# Designing a minibinder for a DUF192 protein

This site on a DUF192 domain-containing protein from Cyanophyceae poses a problem of mixed chemistry: its loops and helices place aromatic and aliphatic side chains alongside charges of both signs. A binder has to cover nonpolar surface without leaving buried polar groups unpaired.

Target sequence: MNSLAQLIVTSLSLFLLGCAPSGLPPSATAQPQGESVSFSPRVQIERGQDLPITAQTTIGDQIIELEVATTPQQQAIGLMHRSEIAPNRGMLFPFNPPRPVTFWMKNVEINLDMIFLRDGEVLAIAADVPPCTTDPCPFYGPPNTPIDHVLELGGGRAAELGIQVGDQIAIDFFE

Starting binder, 74 residues: MEEYIEEAIKVLKEKEGLDIDEEEFREKMRKEGKDNDLVFFEDKNGQPFTVLVDLKARVIYFIIDGIPYAHRVQ

Predicted structure:
């Protein structure tokens, strides 16, 4: 956690994003709940999850392929237990309707960048966030700010790509 | 784990917008609740929520409507 991230104020009601309101966007679609040939959903989260790549974003000349966590369970697991994430990969978390959201690093083993989006605009970045080492785990995200997507990349990747608050990021969803 | 289950019920009953089935919650937590592992639920109205008990830290985490909460168990 460094200079461009919003300082996460710990409070009694810290928020983690990854819980599903029933209003989570179905994302229309593309995301079957793990019936695909390339994905086997896990009942126990000790081994994490692998989601199909169903979206991408292009930043500069770099294409970043995105696993999309559309269901409550997928969002709650997120990138838990991943030992690495490739520079051209990320995870996208949609929220419909937009609402204030909070993320955490519980059971996450690698540093992550958390990029908070509204209508494609980067509203906040929690950069190079380390795995959780305190109890309770700290929460990250802009307070009282409706967010419609969060993009997670490997820690430091946002800086390598030149992503800044105020930038416009377009997400291309696959069919 | 029983102490944590009852403490979780107390917290969940205070959350506006959730209407939990307490016995269903107890049964599922007894069957599936493990240290540091997510357990997924729906309330009586189909509203999803998630619970994670961290026994070593003595913390219960809840994820409700995309909003996480941390509750220390005394």
């Amino acid at each position: 956690m460094n200079s461009l991230a919003q300082l996460i104020v710990t409070s009694l009601s810290l928020f983690l994003l990854g819980c599903a309101p029933s209003g989570l966007p179905p994302s229309a679609t593309a995301q079957p709940q793990g019936e695909s040939v390339s994905f086997s959903p896990r009942v126990q989260i000790e081994r994490g999850q692998d989601l199909p790549i169903t979206a991408q974003t292009t930043i500069g000349d770099q294409i970043i392929e995105l696993e999309v966590a559309t269901t409550p369970q997928q969002q709650a697991i997120g990138l838990m237990h991943r030992s690495e994430i490739a520079p051209n990969r990320g995870m996208l978390f949609p929220f419909n309707p937009p609402r204030p959201v909070t993320f955490w690093m519980k059971n996450v083993e690698i540093n992550l960048d958390m990029i908070f989006l509204r209508d494609g605009e980067v509203l906040a970045i929690a950069a190079d966030v380390p795995p959780c080492t305190t109890d309770p785990c700290p929460f990250y995200g802009p307070p009282n700010t409706p967010i419609d997507h969060v993009l997670e990349l490997g820690g430091g990747r946002a800086a390598e790509l030149g992503i800044q608050v105020g930038d416009q990021i377009a997400i291309d969803f696959f069919e | 784990m029983e102490e944590y289950i009852e403490e979780a019920i107390k917290v969940l009953k205070e959350k506006e917008g959730l209407d939990i089935d307490e016995e269903e919650f107890r049964e599922k937590m007894r069957k599936e609740g493990k240290d540091n592992d997510l357990v997924f639920f729906e309330d009586k109205n189909g509203q999803p929520f998630t619970v994670l008990v961290d026994l070593k830290a003595r913390v219960i985490y809840f994820i409700i409507d995309g909003i996480p909460y941390a509750h220390r168990v005394q």

All structures and changes in binding here are computed, not measured. Mutations are always in the binder, and each variant is built from and compared with the best design so far.

## 1. What does N36L + Y61L do?

Predicted affinity falls steeply. In the starting binder, loop residue N36 hydrogen-bonds to target K106 and N107. Binder Y61, on strand 3, lies against target W104, K106 and P136 and hydrogen-bonds to the C137 backbone. Leucine side chains cannot form these bonds, which may explain why no reliable binding pose emerges.

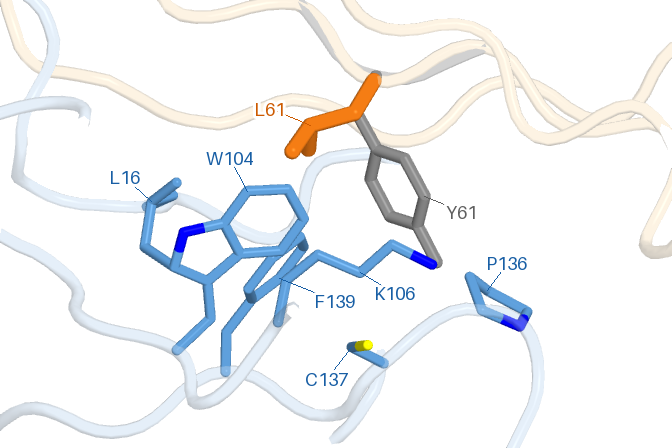
Y61L laid onto the earlier pose, old side chain gray and new orange, with target W104, K106, P136 and C137 in blue. Here and below, any dashes link polar atoms that lie close in one sampled model; the text counts only contacts that most of the models share.

## 2. How does L52F + D54E + P68E fare?

It brings a large fall in predicted affinity, and the binder's placement becomes uncertain. Originally, L52 and D54 on binder strand 2 meet target K106, through packing and a salt bridge respectively. Binder P68, on strand 4, rests on target T102 and F139, a partly nonpolar surface that may disfavor glutamate.

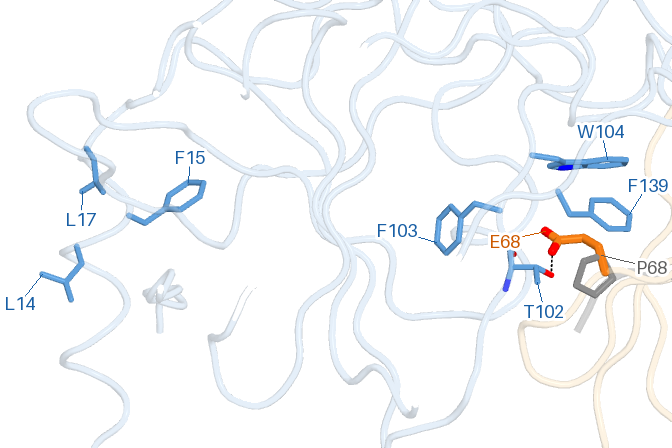
P68E with target T102, W104 and F139.

## 3. What follows from K34L + I64L + P68Y?

Predicted affinity falls. The pose shifts, and binder position 68 exchanges target T102 for W104 while keeping F139. K34L removes a hydrogen bond to target Q44, and position 64 has no stable contact before or after. The lost contacts may outweigh the new aromatic packing.

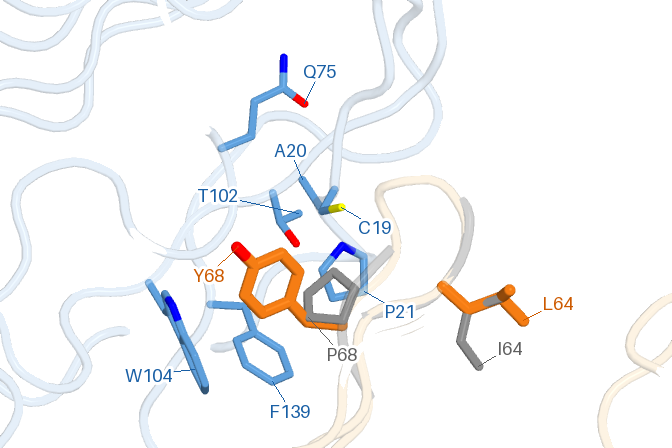
P68Y and I64L with target T102, W104 and F139.

## 4. What is the effect of N36Q + P48D?

The result is a fall in predicted affinity. In a shifted pose, the binder's longer Q36 still hydrogen-bonds to target K106 but loses N107. Binder D48, on strand 2, touches target P72 as proline did, though a carboxylate probably suits that nonpolar ring less well.

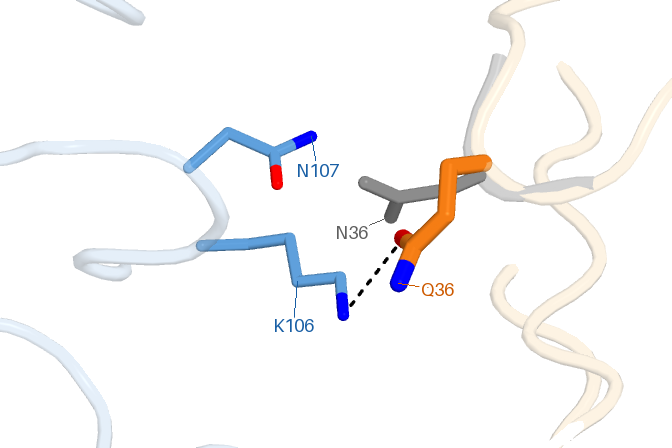
N36Q with target K106 and N107, the old binder laid onto the new pose.

## 5. What happens with Y61L + R72D?

Predicted affinity falls sharply, and no dependable complex is modelled. Besides removing the tyrosine, this variant replaces binder R72, which donates a hydrogen bond from strand 4 to the backbone of target D135. Aspartate cannot take over that role and may repel the D135 side chain.

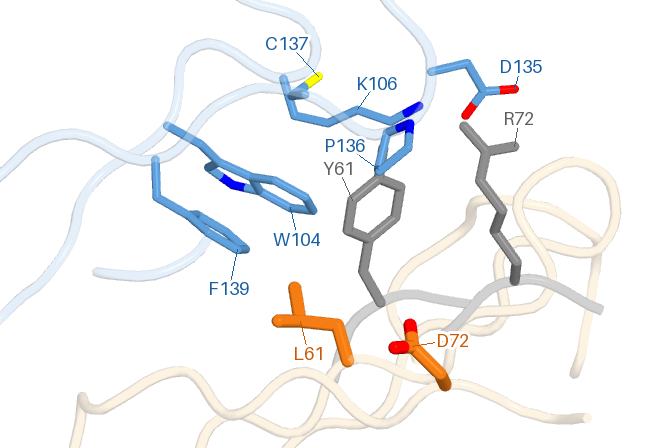
Y61L and R72D with target W104, D135 and P136.

## 6. How does L52R + I64T + D65M compare?

A large fall in predicted affinity comes with an unresolved pose. Arginine puts a positive charge where binder L52 packed against target K106, plausibly causing repulsion. Binder D65, in a loop, bonded to target R99 through its backbone, so methionine's effect is unclear, as is that of replacing the noncontacting I64.

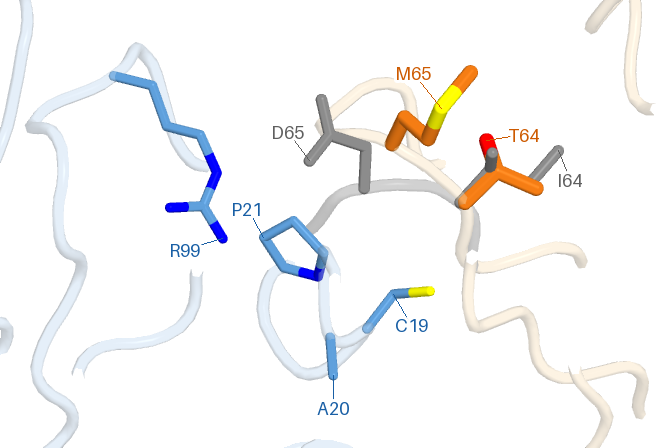
D65M and I64T laid onto the earlier pose, with target A20, P21 and R99.

## 7. What comes of L52G + G66W?

Predicted affinity falls a long way, with no trustworthy pose. Glycine removes the side chain that lay against target K106 and may loosen strand 2. Tryptophan could also strain the loop where binder G66 grazed target R99 and T102.

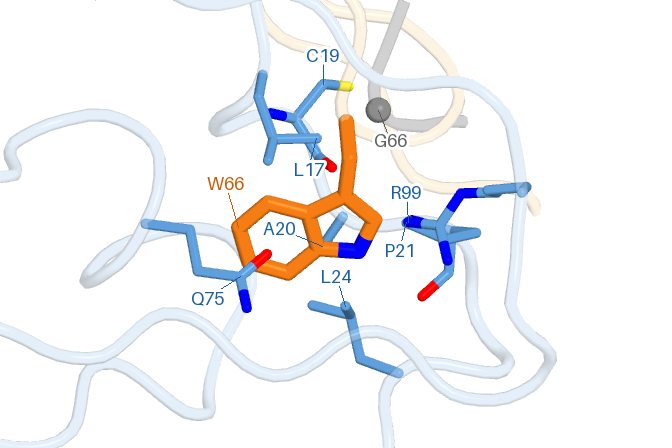
G66W laid onto the earlier pose, with target P21, Q75 and R99.

## 8. What does P48W + G66F + I67Y do?

The fall in predicted affinity is large. Binder P48 sat against target P72, while G66 and I67 only brushed the target, the latter at P100. The aromatic replacements may be too bulky, but the modelled arrangement is too uncertain to tell.

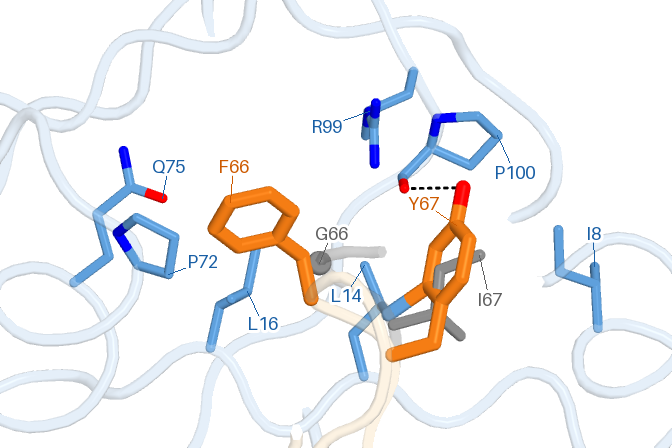
G66F and I67Y with target P72, R99 and P100.

## 9. How does F49V + Y61L + P68I fare?

Predicted affinity falls heavily, and the binder finds no clear placement. Binder F49 had no lasting target contact, though it may support the fold. Removing Y61 is a recurring suspect, and the effect of isoleucine where P68 met target T102 and F139 cannot be separated out.

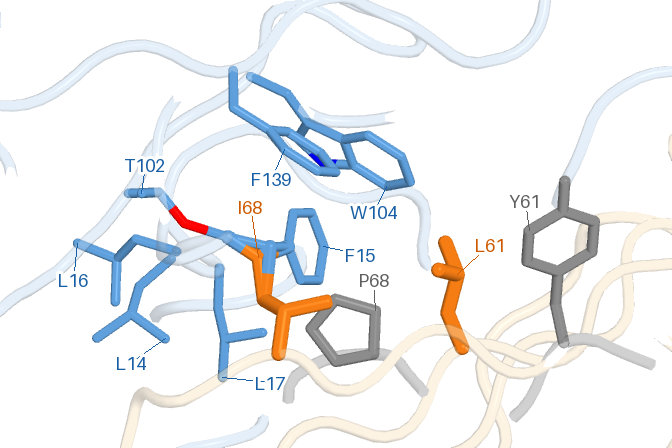
P68I and Y61L with target T102, W104 and F139.

## 10. What follows from D37W + Y61M + Y69E?

Again predicted affinity falls far, without a credible pose. Binder loop residue D37 hydrogen-bonded to the backbone of target I45, whereas Y69 had no regular partner. Methionine at 61, like leucine, lacks tyrosine's ring and hydroxyl, which may contribute.

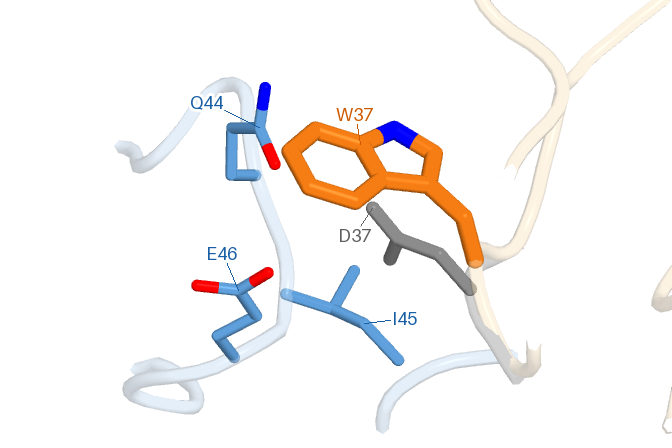
D37W laid onto the earlier pose, with target Q44, I45 and E46.

## 11. What is the effect of D65H + I67L?

Predicted affinity falls. The binder shifts, losing both the backbone hydrogen bond from position 65 to target R99 and the light touch of position 67 on target P100. Keeping this stretch near the target appears to matter.

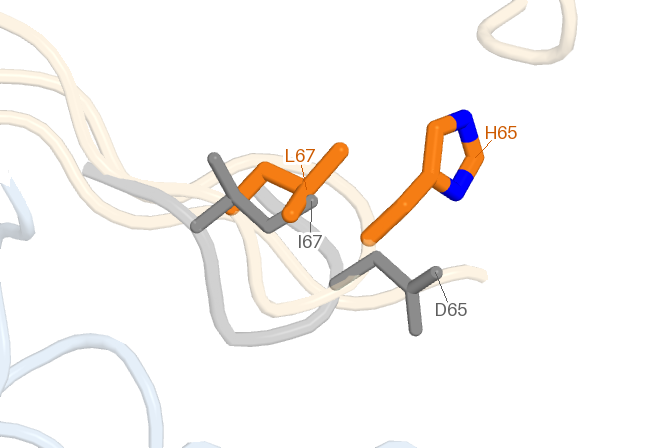
D65H and I67L, the old binder laid onto the new pose, with no target residue close enough to draw.

## 12. What happens with L52E + I63K?

There is a steep fall in predicted affinity. Glutamate might in principle pair with target K106, but no reliable pose supports that. Binder I63, on strand 3, lightly touched target A76 and W104, nonpolar surroundings where lysine's charge could be costly.

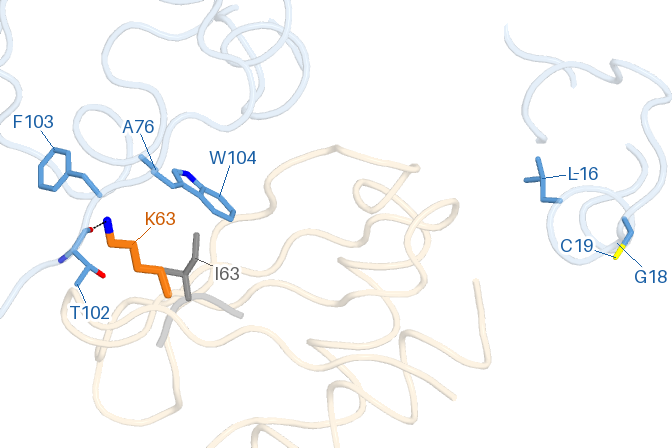
I63K with target A76, F103 and W104.

## 13. How does D54Q + D65Q + P68F compare?

Predicted affinity falls greatly. Neutralizing binder D54 removes a like charge near target D135 but also forfeits the salt bridge to target K106, possibly a poor trade. With the pose undetermined, the parts played by the mutations near target R99 and F139 remain unknown.

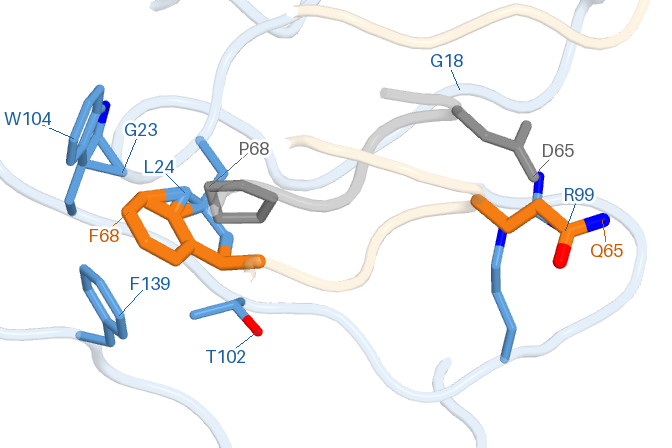
P68F and D65Q with target R99, T102, W104 and F139.

## 14. What comes of Q47R + A57N?

Predicted affinity falls sharply as the pose shifts. Binder loop position 57 keeps its packing against target D135 and adds a hydrogen bond to it, while position 47 still has no persistent contact. These contacts do not explain the loss.

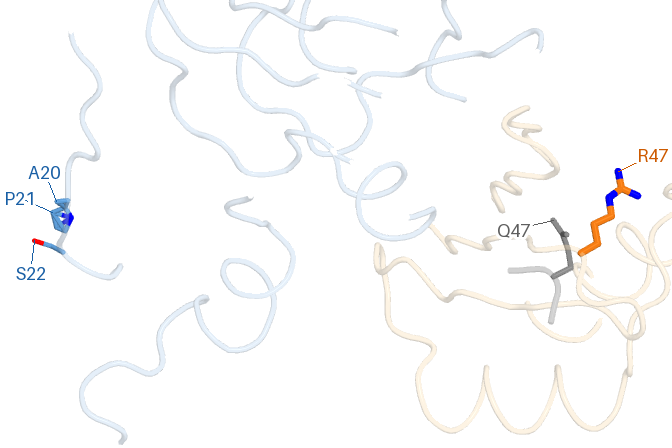
Q47R with target A20, P21 and S22.

## 15. What does E16L + P68I + Y69H do?

Predicted affinity rises greatly, and this variant replaces the starting binder as the best design so far. Binder I68 keeps proline's partners, target T102 and F139, and also reaches A20, F103 and W104. Its backbone hydrogen-bonds to target T102, plausibly using the amide hydrogen that proline lacks.

In the shifted pose, binder G66 gains a backbone-to-backbone hydrogen bond with target T102, and binder I67 settles against target P100. Binder H69 only grazes target F139, and L16, in the binder's first helix, makes no stable contact. The contacts point to P68I, but no variant isolates it, and it was also part of variant 9's heavy fall.

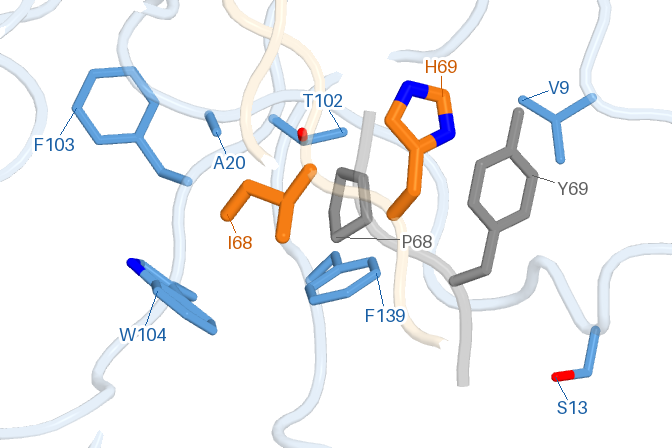
P68I and Y69H with target A20, T102, F103, W104 and F139.

## 16. How does N36Y + R72P fare?

Predicted affinity falls far below that of variant 15, leaving no convincing pose. Binder N36 hydrogen-bonded to target K106 and, through backbone, to N107, and tyrosine may fit poorly there. Proline cannot replace arginine's bond to target D135 and may distort strand 4.

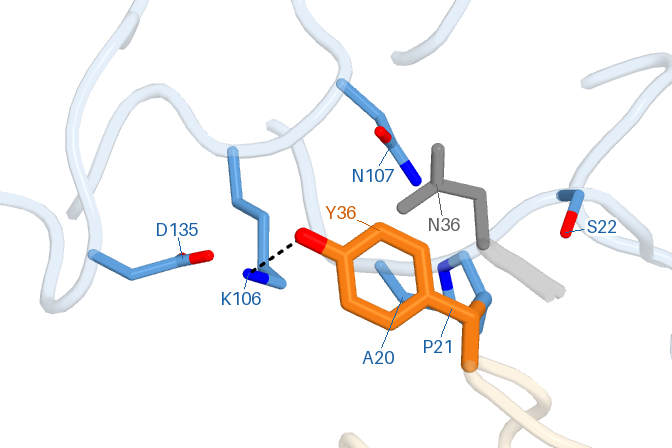
N36Y with target K106, N107 and D135.

## 17. What follows from K44R + V59I?

Predicted affinity rises, so both mutations are kept. On binder strand 3, V59 touched target P136, and the slightly larger isoleucine reaches D135 too. The pose shifts, and binder A70 loses contact with target F139. Binder loop position 44 has no stable target contact either way, making the added packing the likelier, though unproven, cause.

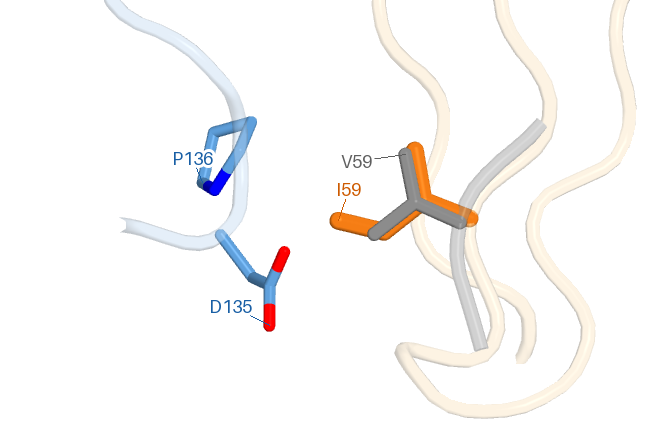
V59I with target D135 and P136.

## What this target wants from a binder

The best design overall is variant 17, carrying E16L + K44R + V59I + P68I + Y69H. Its interface is confidently modelled, and its predicted affinity is far above the starting binder's.

Final sequence: MEEYIEEAIKVLKEKLGLDIDEEEFREKMRKEGKDNDLVFFEDRNGQPFTVLVDLKARIIYFIIDGIIHAHRVQ

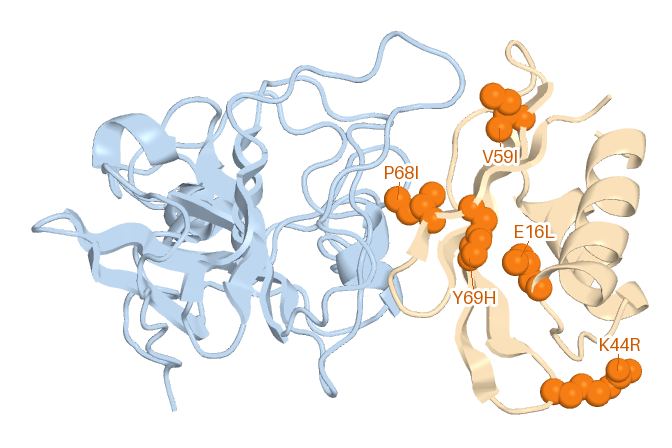
The final complex, target pale blue and binder pale orange, with side chains that differ from the start as orange spheres.

The predictions favor a nonpolar center. Binder I68 covers target T102, F103, W104 and F139, with I67 against target P100 and V101, and I59 against target D135 and P136. Tyrosine at binder position 61 supplies both aromatic packing and a hydrogen bond to the target C137 backbone. Nonpolar binder residues L38, F40, P48 and I63 cover the target's helical patch, although L38 and F40 were never varied.

Around this center, the predictions favor matched polar groups: backbone bonds from binder G66 and I68 to target T102, asparagine at 36 for target K106 and N107, aspartates at 54 and 65 for target K106 and R99, and arginine at 72 for the target D135 backbone.

They disfavor replacing binder Y61, L52, N36, D54 or R72, putting aromatic bulk at 66, and introducing charge at 63 or 68. Because every variant combines mutations, these cautions describe patterns rather than isolated effects.